Interviewer: The target is nitrogen regulatory protein P-II from Alphaproteobacteria: MAHPRKKIEIIVEAPLQKPVLDWLSAQGVKGWSLFPRVIGGGKHGERSGDDITRAFDNVMIVAVATEPVARVVLDGFHTRFADAVAVVYISDVEVSRADRF

The starting nanobody, numbered sequentially along its chain, is: QVQLQESGGGLVQAGGSLRLSCAASGFTYSIQKTGWYRQAPGKEREFVAAIYLSGRTEYADSVKGRFTISRDNAKNTVYLQMNSLKPEDTAVYYCAALAIEGLEILRYWGQGTQVTVSS

The two are predicted to dock like this:
């Protein structure tokens, strides 16, 4: 039986990954996956640099949580990290095992 | 086309000052953060200073008290005032900007400007 949950995705500068992960845990997020070296692009901006340095590396943090926890993260992120250059969103997912989220 | 153009580099004696400029053009989205990075020969590029959309600033420990980052929104230009320069500040200085486009963080670099501080 599938169980509804929310997927949380956060793209943020690498130096902020530890503070963000610590904060997610404090809000009740039980686990996460980290995708290092996320490269972004868009229709008007392609000179992201070939990363001669890792100074501007972005990471993607993915977590699945109950809706109340995910809402706290979504609503509170920019209050907690007011200057973070970050993209934060949630989406509907179903999980095969509810007790892990 | 999105561009970051640095200027103001040059040769200066130790104890002197320089002001670097980073002019941004072609951005259709708000720049969230503009920063200066530097790379000395044989070393990795390192952070120097940044200014956020809010106006908050950050500095590397090695430049605190000597360097000041500022922004002129009317000219879409960020400045790095470098005072009390040391030979250790010799490097190519790069301007970098972060912007959000849709769901993505886009990173832009300038071509760099050489700063040389002689003894």
């Amino acid at each position: 039986m599938a169980h509804p949950r929310k997927k949380i995705e956060i793209i943020v500068e690498a130096p902020l990954q530890k503070p963000v992960l610590d904060w997610l845990s404090a809000q009740g997020v039980k686990g996460w996956s980290l995708f290092p070296r996320v490269i972004g692009g868009g229709k008007h901006g392609e000179r992201s640099g070939d990363d001669i340095t890792r100074a501007f590396d972005n990471v993607m943090i993915v977590a699945v949580a109950t809706e109340p926890v995910a809402r706290v993260v979504l609503d509170g992120f920019h209050t907690r990290f007011a200057d973070a250059v970050a993209v934060v969103y949630i989406s509907d997912v179903e999980v095969s095992r509810a007790d892990r989220f | 086309q999105v561009q970051l153009q640095e200027s103001g580099g040059g040769l200066v004696q130790a104890g002197g000052s320089l002001r670097l400029s980073c002019a941004a053009s072609g951005f259709t989205y708000s720049i969230q953060k503009t920063g200066w990075y530097r790379q000395a020969p044989g070393k990795e590029r390192e952070f120097v200073a940044a200014i956020y959309l809010s106006g908050r600033t950050e500095y590397a420990d090695s430049v605190k008290g000597r360097f000041t980052i500022s922004r002129d929104n009317a000219k879409n230009t960020v400045y790095l005032q470098m005072n009390s320069l040391k030979p250790e500040d010799t490097a190519v200085y790069y301007c970098a900007a972060l912007a959000i486009e849709g769901l993505e963080i886009l990173r832009y670099w300038g071509q760099g400007t050489q700063v040389t501080v002689s003894s």

Designer: All structures and binding effects here are computed, not measured.

Interviewer: The first round changes the binder with K33N, A97I and I100M. K33 forms a salt bridge with target E13, I100 rests on target V85 and V87, and A97 has no steady partner. What happens?

Designer: The set is predicted to weaken binding, so the starting design remains our reference. No reliable pose emerges. Losing the charge pair may matter, but the changes cannot be separated.

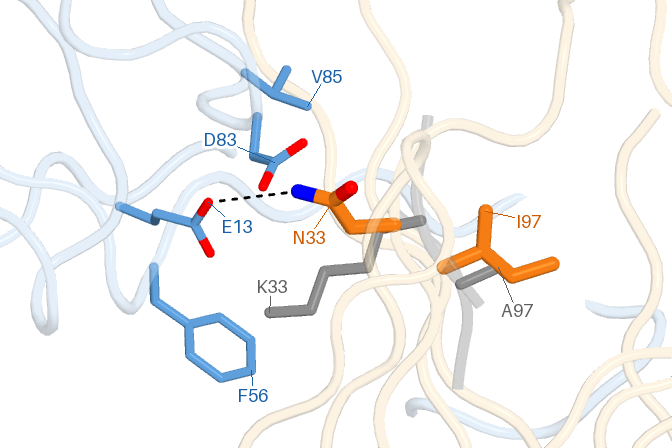
Binder K33N and A97I near target E13, F56 and V85, with old side chains gray, new ones orange and target residues blue. Here and below, any dashes link polar atoms that lie close in one sampled model; the text follows the consensus of the predictions, so the two can differ.

Interviewer: What about Q32Y and R107L? Q32 touches target V85, while R107 hydrogen-bonds to target N58 and the F56 backbone.

Designer: The pair is predicted to be damaging. The binder has no dependable placement, though leucine's side chain could not supply arginine's hydrogen bonds.

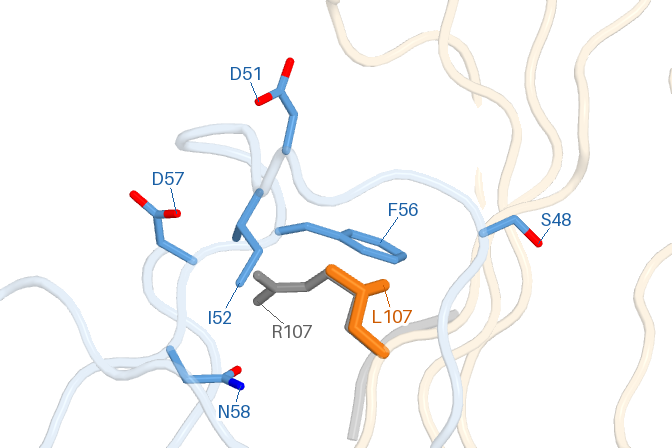
Binder R107L beside target F56, D57 and N58.

Interviewer: Q32V and R107F revisit those positions, along with R56N, where the binder's arginine pairs with target D83.

Designer: These are predicted to impair binding too, and the pose is uncertain. Removing two arginines near target D57 and D83 plausibly costs electrostatic attraction.

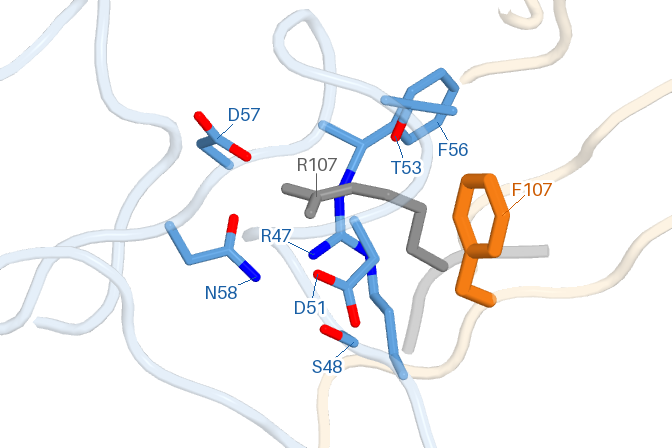
Binder R107F with target D51, F56, D57 and N58.

Interviewer: Next come Y52N, L98F and L103W. On the target, Y52 meets D83, L98 meets E13 and V85, and L103 meets V87 and Y89.

Designer: The round is predicted to weaken binding. Two bulky rings may fit poorly where leucines sit, but there is no trustworthy pose to confirm that.

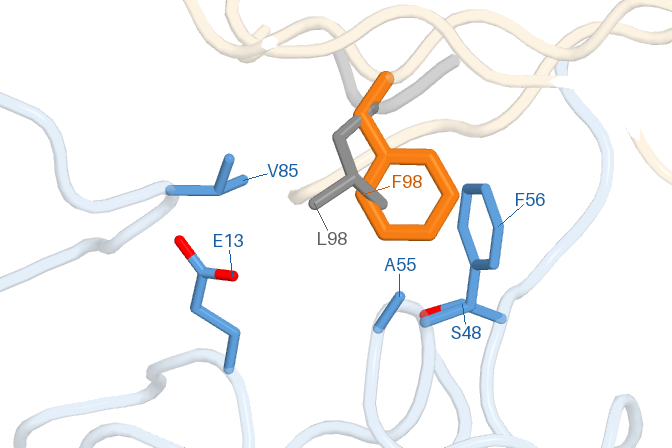
Binder L98F among target E13, F56 and V85.

Interviewer: How do Y29W, S54R and E104D fare? Y29 grazes target H44, S54 hydrogen-bonds to target D83, and E104 skims target G41 and V87.

Designer: They are predicted to be tolerated, with no real gain, so the reference stays. In a shifted pose, W29 lies against target H44, R54 against target A82, and D104 forms a salt bridge with target R37. These may simply offset the lost hydrogen bond.

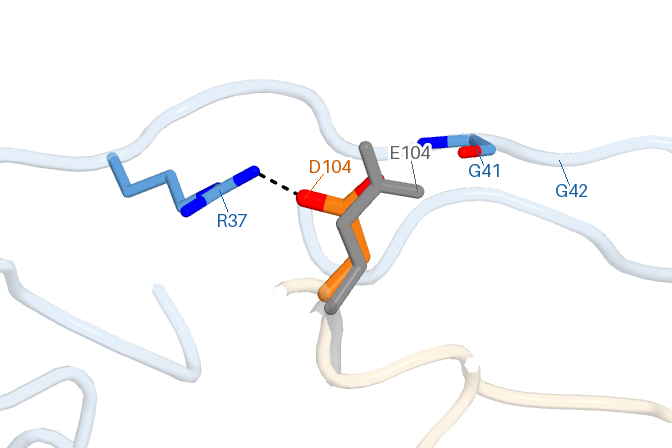
Binder E104D near target R37, G41 and G42.

Interviewer: And K33L with T34E? K33 contacts target E13 and V85, while T34 has no consistent contact.

Designer: This is predicted to be damaging, with no convincing pose. Removing a positive charge and adding a negative one next door probably suits target E13 poorly.

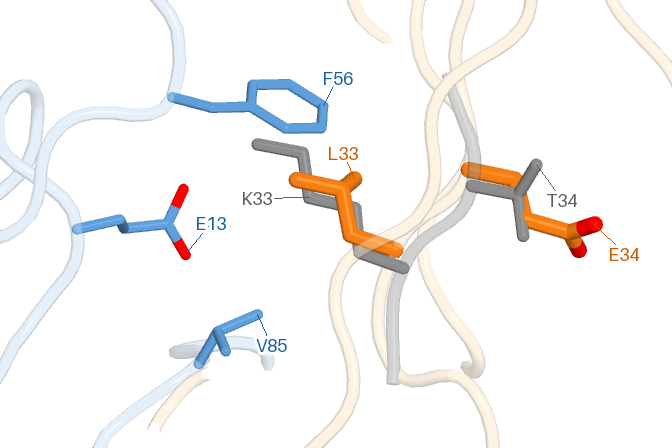
Binder K33L and T34E with target E13, F56 and V85.

Interviewer: K33H and R107H replace the lysine at target E13 and the arginine along target F56, D57 and N58.

Designer: Together they are predicted to impair binding. The new contacts are unresolved, but histidine is shorter and mostly neutral, so it may be a poor substitute for either.

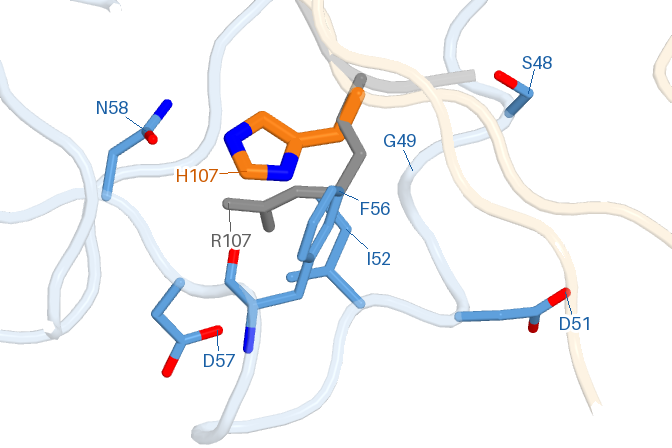
Binder R107H alongside target F56, D57 and N58.

Interviewer: Now L98K and E101Q. L98 lies against target E13 and V85, and E101 touches target G42 and hydrogen-bonds to the K43 backbone.

Designer: The pair is predicted to strengthen binding and becomes the reference. K98 keeps leucine's partners and adds a salt bridge to target E13, packing against F56, and hydrogen bonds to N58 and the F56 backbone. Q101 has no steady contact. Lysine seems the likelier contributor, since its stem can pack while its tip reaches polar groups, but neither change is tested alone.

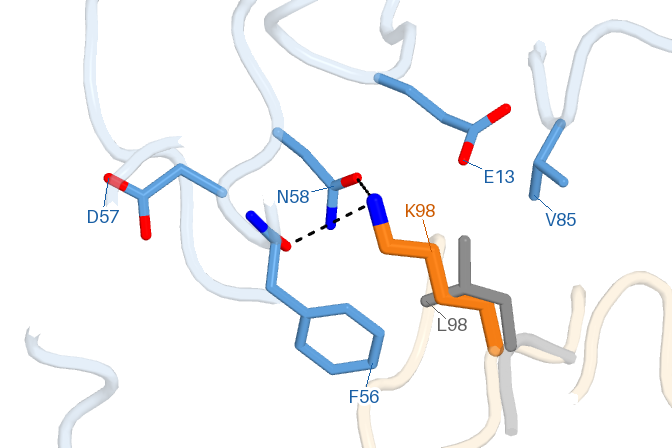
Binder L98K among target E13, F56, N58 and V85.

Interviewer: Then Q32G, E58N and K98L. Q32 touches target V85, binder E58 has no regular partner, and K98 holds the network you just described.

Designer: That is predicted to weaken binding greatly, and no credible pose remains. Leucine cannot make lysine's polar bonds, and glycine at 32 may add to the loss by removing packing.

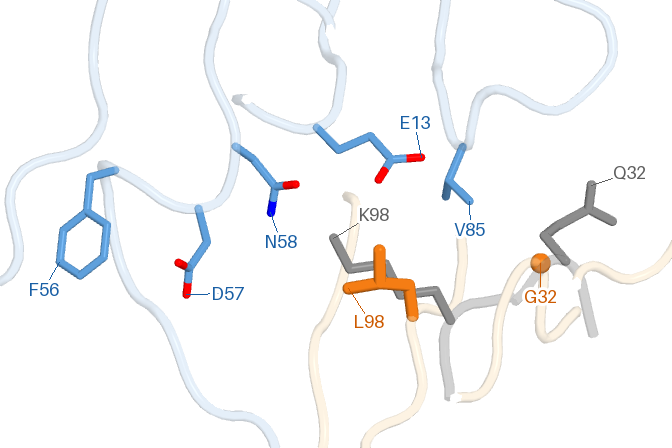
Binder K98L and Q32G near target E13, N58 and V85.

Interviewer: What of Y52H and R107H? In this reference, Y52 rests on target D83, while R107 touches target F56 and forms salt bridges with D51 and D57.

Designer: They are predicted to be damaging. H52 and H107 hydrogen-bond to the target backbone at D83 and F56 respectively, but the arginine's salt bridges disappear, as do K98's hydrogen bonds to F56 and N58. The gains apparently fail to cover the losses.

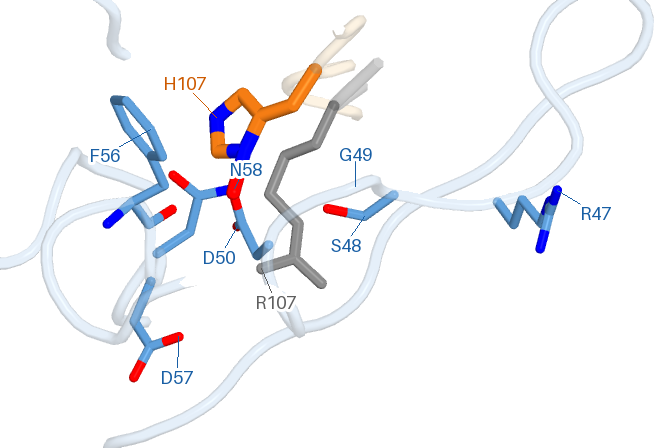
Binder R107H near target F56, D57 and N58.

Interviewer: Consider A97Y, K98D and E104L. A97 brushes target F56, K98 pairs with target E13, and E104 lightly touches target G40, G41 and V87.

Designer: This round is predicted to impair binding severely. The pose is unreliable, but aspartate could repel target E13, and the tyrosine might crowd its surroundings.

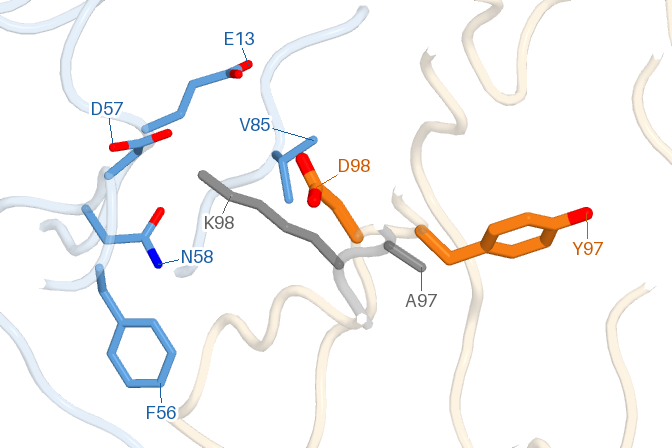
Binder K98D and A97Y with target E13, F56 and D57.

Interviewer: How about Q32I, K33G and I105Q? Q32 and K33 touch target V85, K33 also pairs with target E13, and I105 nestles among target I11, N58, V85 and A86.

Designer: The combination is predicted to be very damaging and gives no settled pose. It removes a charged partner and puts a polar group in a largely hydrophobic spot, and either could be costly.

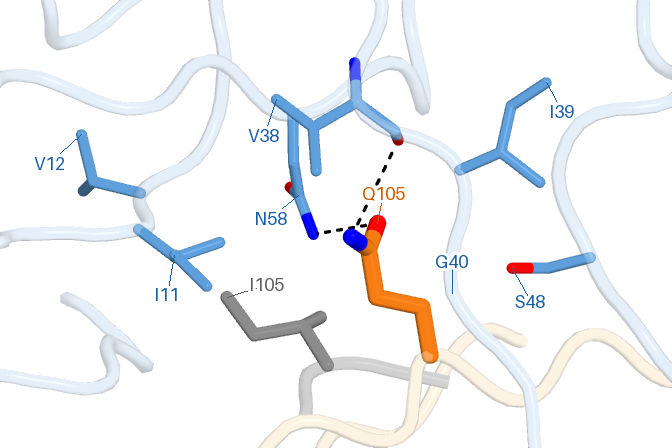
Binder I105Q beside target I11, V12 and N58.

Interviewer: Next are K98Q, L103I and E104G. K98 has its network around target E13, L103 covers target V87 and Y89, and E104 skims target G40, G41 and V87.

Designer: These are predicted to be advantageous, and all three enter the reference. Q98 retains only target V85, I103 keeps leucine's partners, and G104 grazes the two glycines. Binder Q101 and R107 gain hydrogen bonds to the target backbone at K43 and F56, although R107 loses its D57 salt bridge. Perhaps glycine lets the loop settle enough to outweigh lysine's loss, but the contacts alone do not explain the gain.

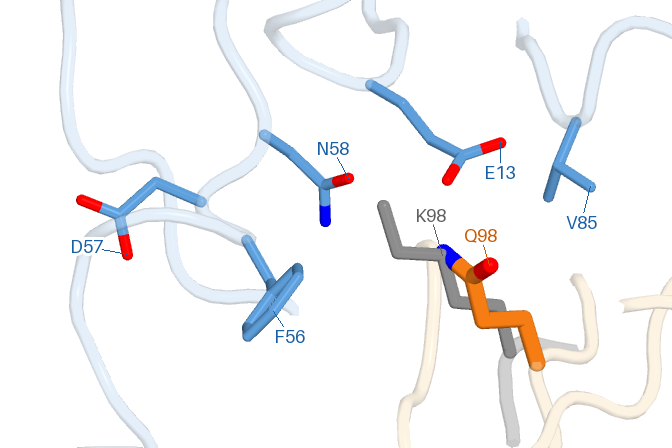
Binder K98Q among target E13, F56, N58 and V85.

Interviewer: And G102M, I103M and L106N? G102 just reaches target V87, I103 sits on target V87 and Y89, and L106 lies against target G41.

Designer: They are predicted to weaken binding sharply. Without a dependable pose, I can only suggest that added bulk at 102 and altered packing at 103 and 106 disturb this CDR3 loop.

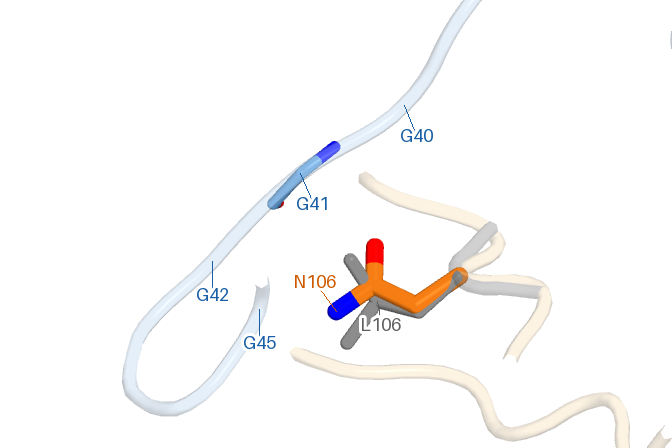
Binder L106N along target G40, G41, G42 and G45.

Interviewer: Take I100G, Q101N and G104H. I100 covers target V85 and V87, Q101 bonds to the target's K43 backbone, and G104 grazes target G40 and G41.

Designer: The set is predicted to be highly damaging. H104 gains a hydrogen bond to the target's G41 backbone, but G100 hardly reaches the valines and N101 loses the K43 bond. Stripping hydrophobic cover from the valines is one plausible cause.

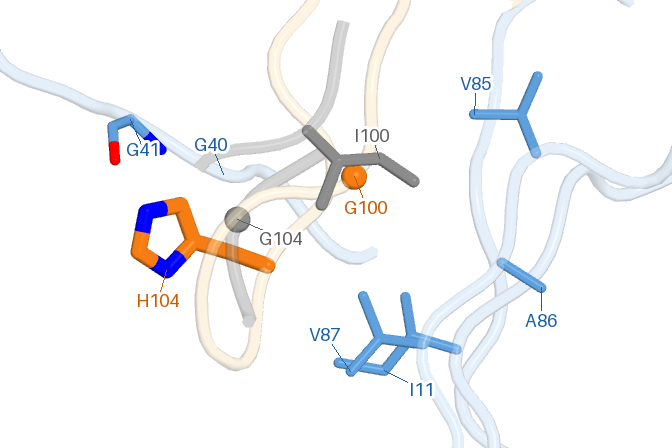
Binder I100G and G104H with target G41, V85 and V87.

Interviewer: What follows from L53R, Q98K and G102S? L53 has no stable contact, Q98 touches target V85, and G102 brushes target V87.

Designer: The trio is predicted to improve binding and becomes the reference. K98 regains its salt bridge with target E13 and hydrogen-bonds to N58 and the backbones of F56 and D57. R53 finds no steady partner and S102 still only brushes V87. That points toward lysine, though it is not isolated, and hints that the earlier gain comes despite K98Q.

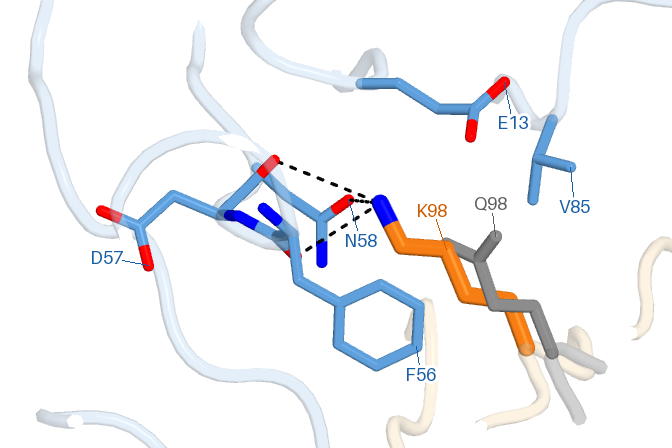
Binder Q98K among target E13, F56, D57 and N58.

Interviewer: Now Y29R and I105N. Y29 rests on target H44, and I105 sits among target I11, N58, V85 and A86.

Designer: The pair is predicted to impair binding greatly. R29 loses H44, although binder F27 now touches it. N105 keeps target I11 and N58, adding a backbone hydrogen bond to the latter, but loses V85 and A86. That patch probably prefers a nonpolar side chain.

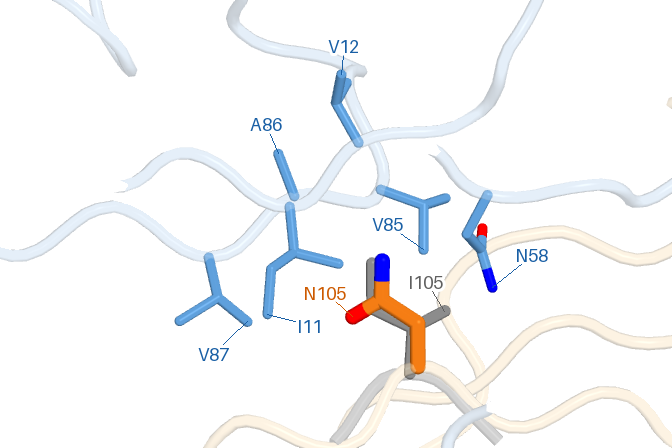
Binder I105N with target I11, N58, V85 and A86.

Interviewer: What about I100Y, G104S and Y108E? I100 lies on target V85 and V87, G104 skims target G40 and G41, and Y108 grazes target G45 and F56.

Designer: They are predicted to weaken binding markedly. Y100 keeps both valines and bonds to the target's A86 backbone, S104 meets target G40, and E108 pairs with target R47, while Q101 loses its K43 bond. These contacts do not readily explain so large a drop, though the loop may be strained.

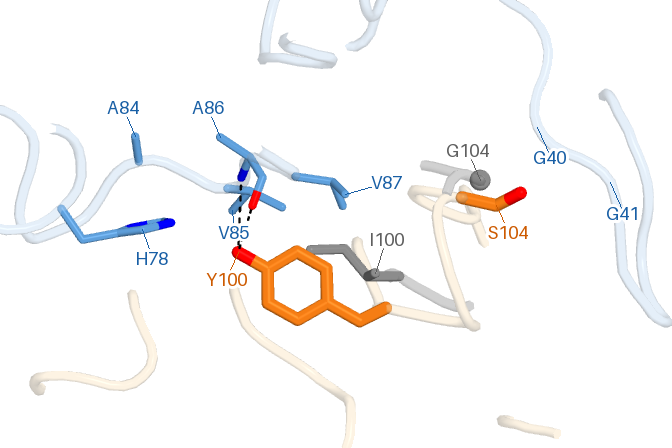
Binder I100Y and G104S near target G40, V85, A86 and V87.

Interviewer: Which design comes out best overall?

Designer: The one carrying L53R, L98K, E101Q, G102S, L103I and E104G. Together these are predicted to improve binding greatly over the start, with moderate confidence in the modelled interface. Its sequence is: QVQLQESGGGLVQAGGSLRLSCAASGFTYSIQKTGWYRQAPGKEREFVAAIYRSGRTEYADSVKGRFTISRDNAKNTVYLQMNSLKPEDTAVYYCAAKAIQSIGILRYWGQGTQVTVSS

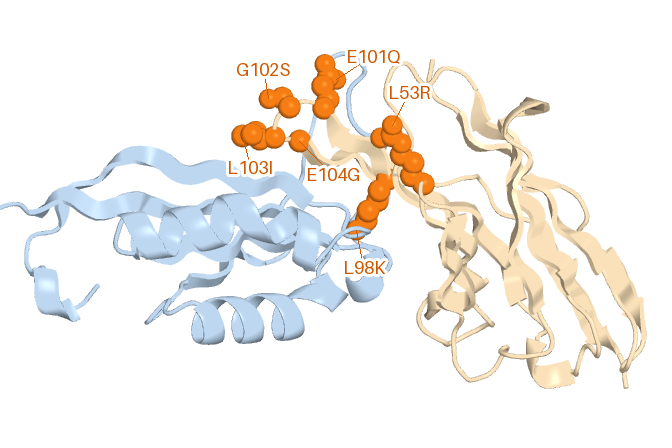
The whole final complex, with the target pale blue, the binder pale orange and side chains that differ from the start as orange spheres.

Interviewer: So what does this target want from a binder?

Designer: The predictions favor hydrophobic CDR3 side chains over the target's I11, V85, A86, V87 and Y89, here isoleucines at 100, 103 and 105. They also favor long, positive side chains facing the target's acids: binder K33 and K98 at E13, R56 at D83, and R107 at D57. Glutamine can serve at 98, but lysine makes the richer network. Binder Y37, R45 and W109 cover the target around T53 and F56, while Q101, G104 and L106 follow its glycine-rich loop.

The predictions argue against removing the charges at binder 33 or 107, placing an acid at 98, making 105 polar, or trading the isoleucine at 100 for glycine or a large ring. Since every round combines changes, these preferences are inferences, and extra contacts alone do not guarantee stronger predicted binding.